# A nanobody against a Bacteroidales MarR family regulator

The target was a MarR family winged helix-turn-helix transcriptional regulator from Bacteroidales.

Target sequence: MDNEMISKMGFMMEQALGSMTSLLAAGFKAQGIDLPHSQYAVLRLLYTCNEPLTQIKIAEILKKDASAIKRTVDILERKGLVERKALNGRTNCVICTDKAFALKDAVTATANETLQMIFCDFTNEELKDFANILNRISESKNG

Starting nanobody sequence: DVQLQASGGGSVQAGGSLRLSCVASQNIFSRGFGGWYRQVPGSQRERVALIGYYRSNYAGSVEGRFTISRDNAKNSIYLQMNNLKPEDSAVYYCRALAEGQYWGQGTQVTVSS

Co-folded model of the target and the binder:
Amino acid sequence: MDNEMISKMGFMMEQALGSMTSLLAAGFKAQGIDLPHSQYAVLRLLYTCNEPLTQIKIAEILKKDASAIKRTVDILERKGLVERKALNGRTNCVICTDKAFALKDAVTATANETLQMIFCDFTNEELKDFANILNRISESKNG
Amino acid sequence: DVQLQASGGGSVQAGGSLRLSCVASQNIFSRGFGGWYRQVPGSQRERVALIGYYRSNYAGSVEGRFTISRDNAKNSIYLQMNNLKPEDSAVYYCRALAEGQYWGQGTQVTVSS
Repeated sequence: MDNEMISKMGFMMEQALGSMTSLLAAGFKAQGIDLPHSQYAVLRLLYTCNEPLTQIKIAEILKKDASAIKRTVDILERKGLVERKALNGRTNCVICTDKAFALKDAVTATANETLQMIFCDFTNEELKDFANILNRISESKNG
Repeated sequence: DVQLQASGGGSVQAGGSLRLSCVASQNIFSRGFGGWYRQVPGSQRERVALIGYYRSNYAGSVEGRFTISRDNAKNSIYLQMNNLKPEDSAVYYCRALAEGQYWGQGTQVTVSS
């Protein structure tokens, strides 16, 4: 195992993610949608989840601290894209508004085109292996 | 059955320009991506530029010098290559990516110093 190669993998992943998130945000901006990546990440999760999510659950899924998610949800709420709704007496969930649902098709189509441009040169086998590696990294609990 | 025909290659001095054309036998470029790729012997084919519905994408080595465009009325995509360098010498291939993927035959670009 090449220790120099492994020591660079964290940096390489950061650079790849930064490039991807920059391209996504630029795509939204070109379509007149003001949606920085942190806000897109929350909104995408809410678009795809079939049940209400608390801010704590959103933070858990996205691997972000709770205060970062709270700030993002606050911004989305000020933009009229989400609202907080009581799930029970002491717990609120975050749900999309009609305004967010009106954006869903444009946001989804722009993101899908951007991701297809990023990944279209890899074989299905390469993408399968990459997804498996990413899943194994994401499931690691040894911090 | 979709066929792509690339043309416009040739020899040019460094600093010069060429314009590649790729015409499809069907109206395919309006339904997906168009692209230009290049290959030198012994290397993998590499992306040069893509054009989609919402945006274009360029390899870093050609950004600012090359421009991809699309004319759906002519079932065509183009690659305008300016300020050519010897390292741009390659066989250039056009690609359509829609319901499947389709490749044109290559057209040689040779840039002499």

Every structure and every verdict here came from computed predictions of the interface, with no measured affinity behind them.

## The CDR2 loop

The first variant carried R55N, in the binder's CDR2, and it was favored by the calculation. Arg55 had packed against the target's Leu23 and Met117 and made two hydrogen bonds, one to the backbone of Leu23 and one from its own backbone to target Glu113. Asparagine kept both bonds and the Met117 contact, giving up only the packing on Leu23. So a long, charged side chain was apparently unnecessary here, and a compact amide may have fitted between the target's helices more easily. This variant became the working design.

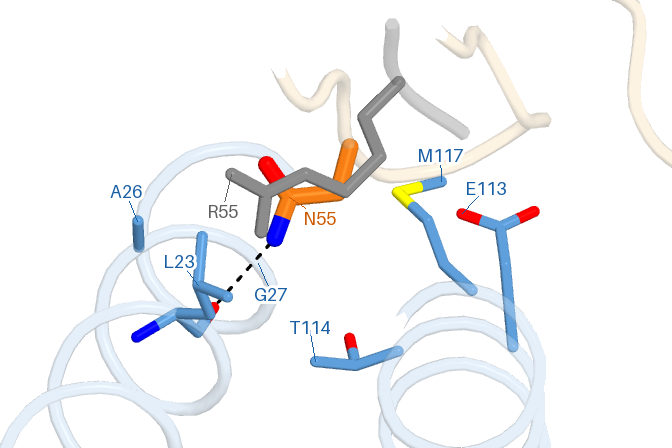
The R55N swap, with the old side chain in gray, the new one in orange and target residues, including Leu23, Glu113 and Met117, in blue. In every panel, a dashed line is a polar contact in that particular model; a bond that most other predictions lack is treated as absent in the text.

Next door, Y54R brought a large predicted loss. The binder's Tyr54 had lain against Gln31, Ala109, Thr110 and Glu113 of the target, with its backbone hydrogen-bonded to Glu113. With arginine, the complex could no longer be modelled reliably, so there were no new contacts to inspect. A broad ring plausibly suited that helical surface better than a flexible, charged chain. Tyrosine stayed.

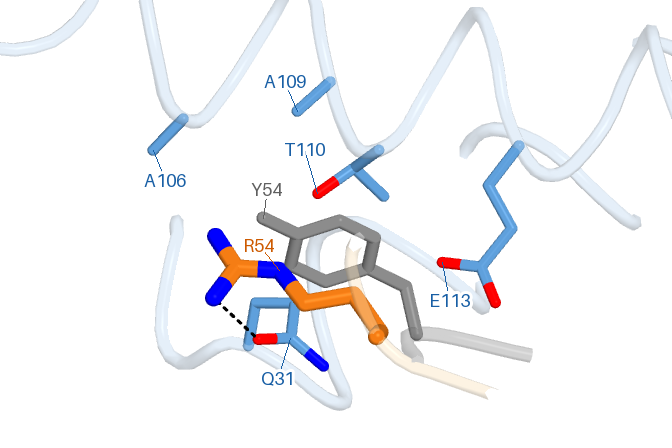
Y54R beside target residues Gln31, Ala109, Thr110 and Glu113.

Further along CDR2, N57D improved predicted binding. Asn57 had only grazed the target's Leu23 and Met117, whereas aspartate settled against Leu23. The two side chains are nearly the same size, and no salt bridge appeared, so the contacts did not reveal what the new charge contributed. The swap joined R55N in the working design.

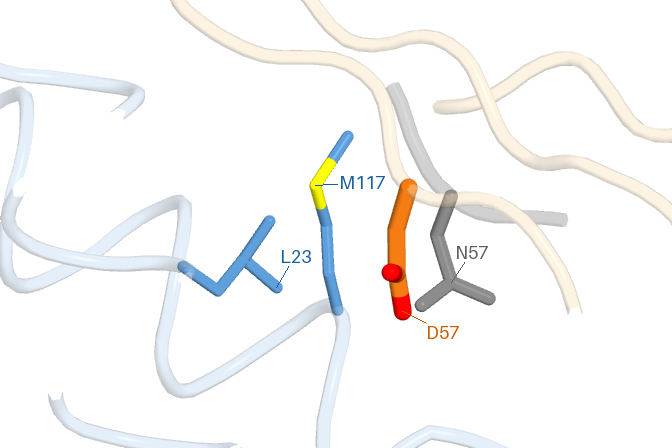
N57D with the target's Leu23 and Met117.

## CDR3 and the target's Cys120

In CDR3, the L97N variant outperformed the working design in silico. Leu97 had packed against target Cys120, and asparagine hardly reached it. Meanwhile another binder residue, Arg95, gained packing on that same cysteine. One reading is that removing the leucine let Arg95, which had formed a salt bridge with target Asp121 from the start, sit closer in. Giving up one contact may thus have made room for another. L97N was carried forward.

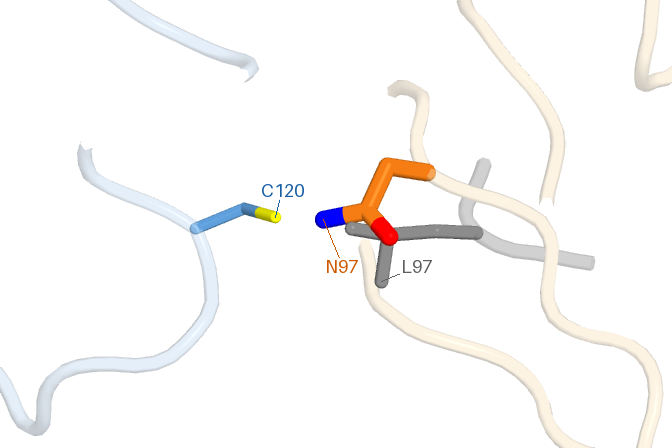
L97N next to target Cys120.

## The aromatic pair in CDR2

Back in CDR2, Y53F left predicted binding essentially unchanged. The binder's Tyr53 had hydrogen-bonded to target Glu113 through its backbone, and phenylalanine did the same. Removing the hydroxyl left the bonding atoms in place, which probably explains the indifference. The swap was not kept.

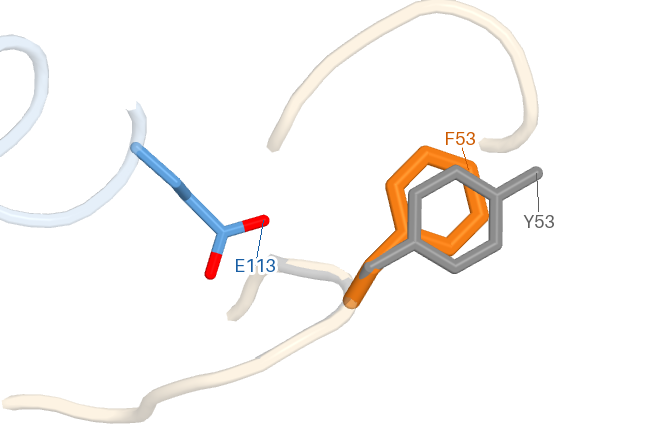
Y53F and the target's Glu113.

Y54R then returned, this time on the updated working design, and was disfavored by the calculation. Now there was a structure to read: arginine touched the same target residues as tyrosine, namely Gln31, Ala109, Thr110 and Glu113, and kept the backbone bond to Glu113. The list of partners therefore did not explain the loss. Presumably a thin, mobile chain covered them less snugly than a flat ring, and the nearby glutamate offered no salt bridge in return. Tyr54 was retained.

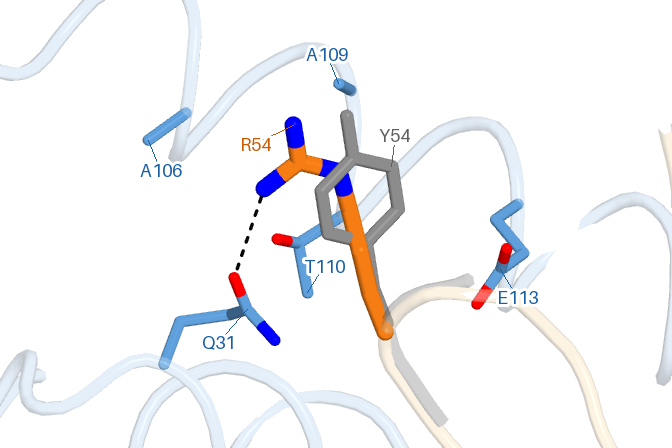
Y54R on the updated design, among target residues Gln31, Ala109, Thr110 and Glu113.

A neutral swap at the same position, Y54Q, was predicted to weaken binding sharply. In place of tyrosine's packing across the target helices, there was no dependable binding arrangement at all. Because glutamine carries no charge, arginine's charge was unlikely to have been the whole problem. What both replacements lacked was the aromatic ring, and the working design kept it.

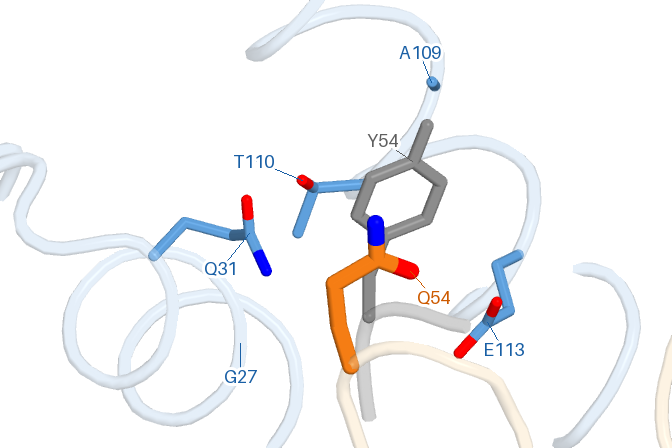
Y54Q with the target's Gly27, Gln31, Ala109, Thr110 and Glu113.

## Along the helix bearing Glu113 and Met117

In CDR1, F33I reduced predicted binding. The binder's Phe33 had rested on target Gln116, Met117 and Cys120. Isoleucine touched Glu113 and Met117 instead, and the effects spread: binder Asn55 lost a hydrogen bond it had by then acquired to target Thr114, and binder Arg95 lost its packing on Cys120. Hydrophobicity alone seemed insufficient, perhaps because the ring's reach helped seat the other loops. The swap was dropped.

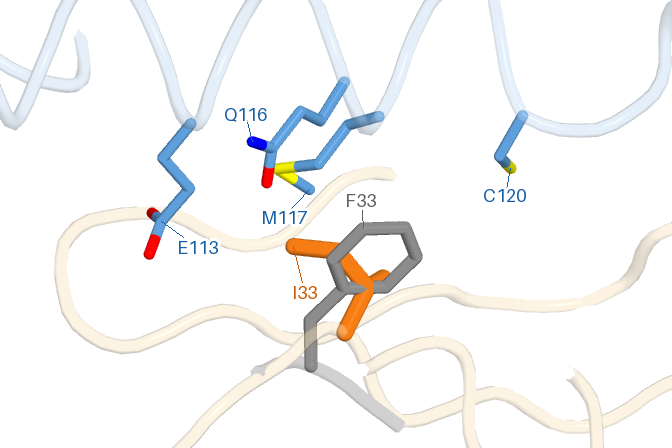
F33I facing target residues Glu113, Gln116, Met117 and Cys120.

The G52Y variant, in CDR2, underperformed by a wide margin in silico. Gly52 had made only glancing contact with target Glu113, and with tyrosine there the binder could not be placed with any certainty. Glycine has no side chain and allows unusual backbone angles, so a large ring could have collided with the helix or distorted the loop. Glycine remained.

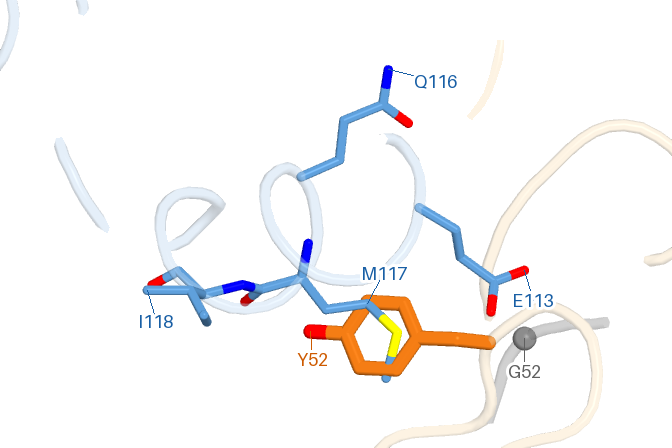
The G52Y variant laid onto the earlier design's pose, with target Glu113, Gln116, Met117 and Ile118.

One position along, Y53N gave a predicted gain. Asparagine made the same backbone hydrogen bond to target Glu113 that tyrosine had, so the contacts offered no explanation. Taken with the neutral Y53F result, it suggested that this position had no need of a ring, and that a small polar residue might better suit the loop's shape or its exposure to water. The working design now held R55N/N57D/L97N/Y53N.

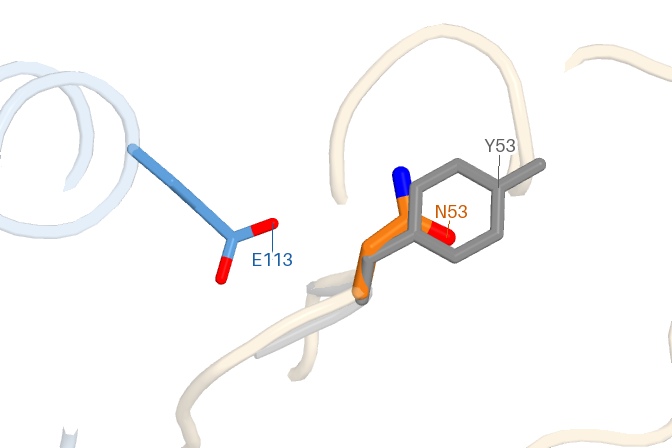
Y53N beside target Glu113.

## The far end of CDR3

With Q101E, the calculation showed no real preference. Neither the binder's Gln101 nor the glutamate replacing it made any lasting contact with the target, so the added negative charge presumably had little to act on. The working design kept glutamine.

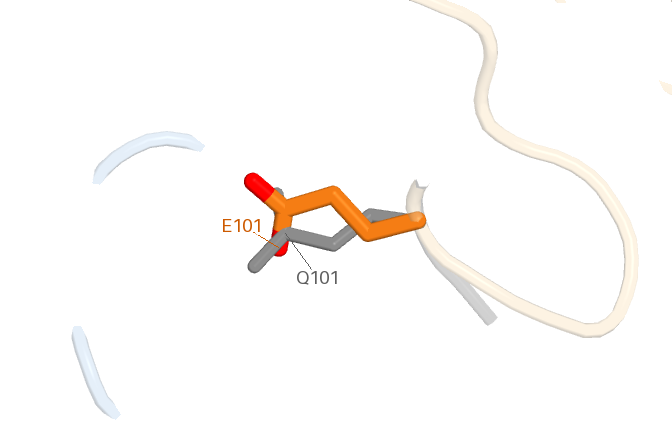
Q101E, with no target residue near enough to be drawn.

## Around the target's Leu23 and Met117

N55W, in CDR2, was strongly disfavored by the calculation. By this stage Asn55 linked two stretches of the target. On one side it packed against Leu23 and Gly27 and hydrogen-bonded to the Leu23 backbone; on the other it bonded to Thr114 and, through its own backbone, to Glu113. Tryptophan kept a bond to Thr114 and packed on Thr114 and Met117, but lost the rest.

The binder's Asp57 also came away from Leu23, and although its Asn53 gained packing and a hydrogen bond with Glu113, that did not compensate. The bulky indole probably pried the loop off the Leu23 side, which would fit the earlier preference for asparagine over arginine. Asn55 stayed.

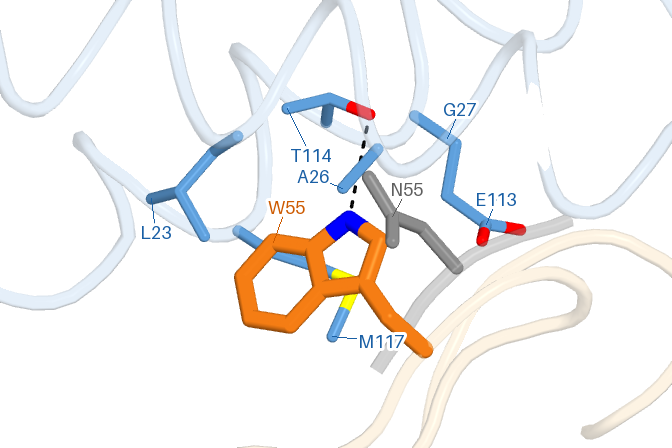
N55W among target residues Leu23, Gly27, Glu113, Thr114 and Met117.

In CDR1, F33Y produced a predicted loss. Tyrosine packed against target Gln116, Met117 and Cys120 just as phenylalanine had. The differences appeared in CDR2, where binder Asn53 gained a hydrogen bond to target Glu113 while Asn55 lost its backbone bond to that residue. Accommodating the hydroxyl may have nudged the neighboring loop. Both swaps at position 33 had thus disturbed a bond made by Asn55, and phenylalanine was retained.

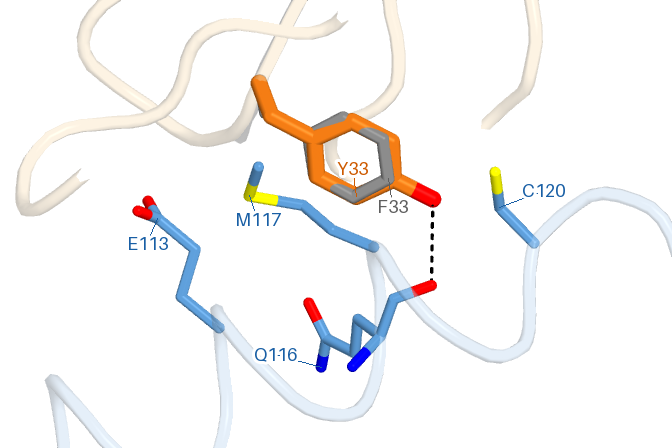
F33Y against the target's Glu113, Gln116, Met117 and Cys120.

Predicted binding was about the same after D57W, in CDR2. Aspartate and tryptophan both packed against target Leu23, and the much larger ring found no additional partner. That such different residues fared alike suggested that position 57 had room to spare, and that a negative charge was not essential there. The working design continued with aspartate.

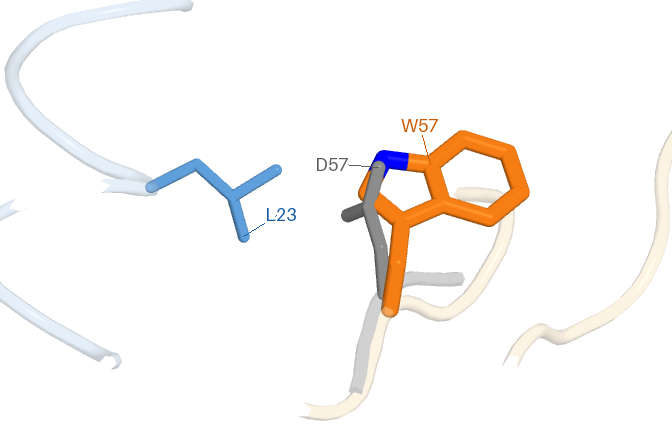
D57W next to target Leu23.

G52A, also in CDR2, greatly reduced predicted binding. Gly52 had just brushed target Glu113 and Met117. Alanine packed against both, and binder Asn55 gained contact with Met117 too. Here, then, added contacts accompanied a much poorer prediction. Since both a methyl group and a tyrosine ring were costly, the likeliest inference was that the loop needed glycine, either for its backbone freedom or for a close approach to the helix. The swap was discarded.

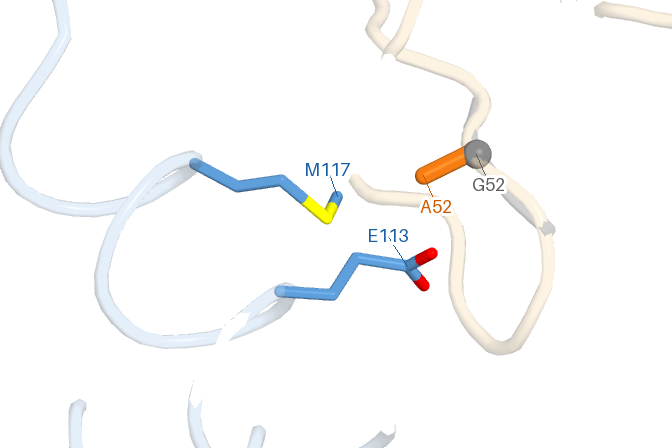
G52A with the target's Glu113 and Met117.

## The interface as a whole

The best design overall carried Y53N/R55N/N57D/L97N. It far outperformed the starting nanobody in silico, and its interface was predicted with confidence.

Final nanobody sequence: DVQLQASGGGSVQAGGSLRLSCVASQNIFSRGFGGWYRQVPGSQRERVALIGNYNSDYAGSVEGRFTISRDNAKNSIYLQMNNLKPEDSAVYYCRANAEGQYWGQGTQVTVSS

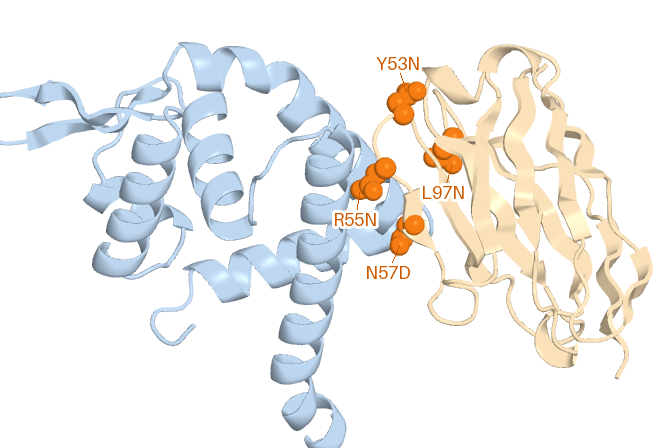
The whole final complex, with the target in pale blue, the binder in pale orange and the side chains that differ from the start as orange spheres.

So what did this target want from a binder? The predictions favored a CDR2 whose backbone at positions 53, 54 and 55 hydrogen-bonded to target Glu113. Within that loop they preferred glycine at 52, a small polar asparagine at 53, a tyrosine ring at 54 and a compact asparagine at 55 that bridged target Leu23 and Thr114. Position 57 was more permissive, with either aspartate or tryptophan resting on Leu23.

Further along the target helix, the predictions favored phenylalanine at binder position 33, over Gln116, Met117 and Cys120, and asparagine rather than leucine at 97. In the final model, binder Leu50 packed on target Met117, Arg47 and Arg95 formed salt bridges with target Asp121, and Tyr37 hydrogen-bonded to it. Those binder residues were never swapped, so their importance was inferred from contacts alone.

The changes to avoid, according to the calculations, were adding a side chain at 52, trading the ring at 54 for a flexible polar chain, putting bulk at 55, and shrinking or hydroxylating Phe33. Overall, the predictions favored rings at 33 and 54, where they lay against the target's helices, and small residues around Tyr54, where the loop's backbone drew close to Glu113.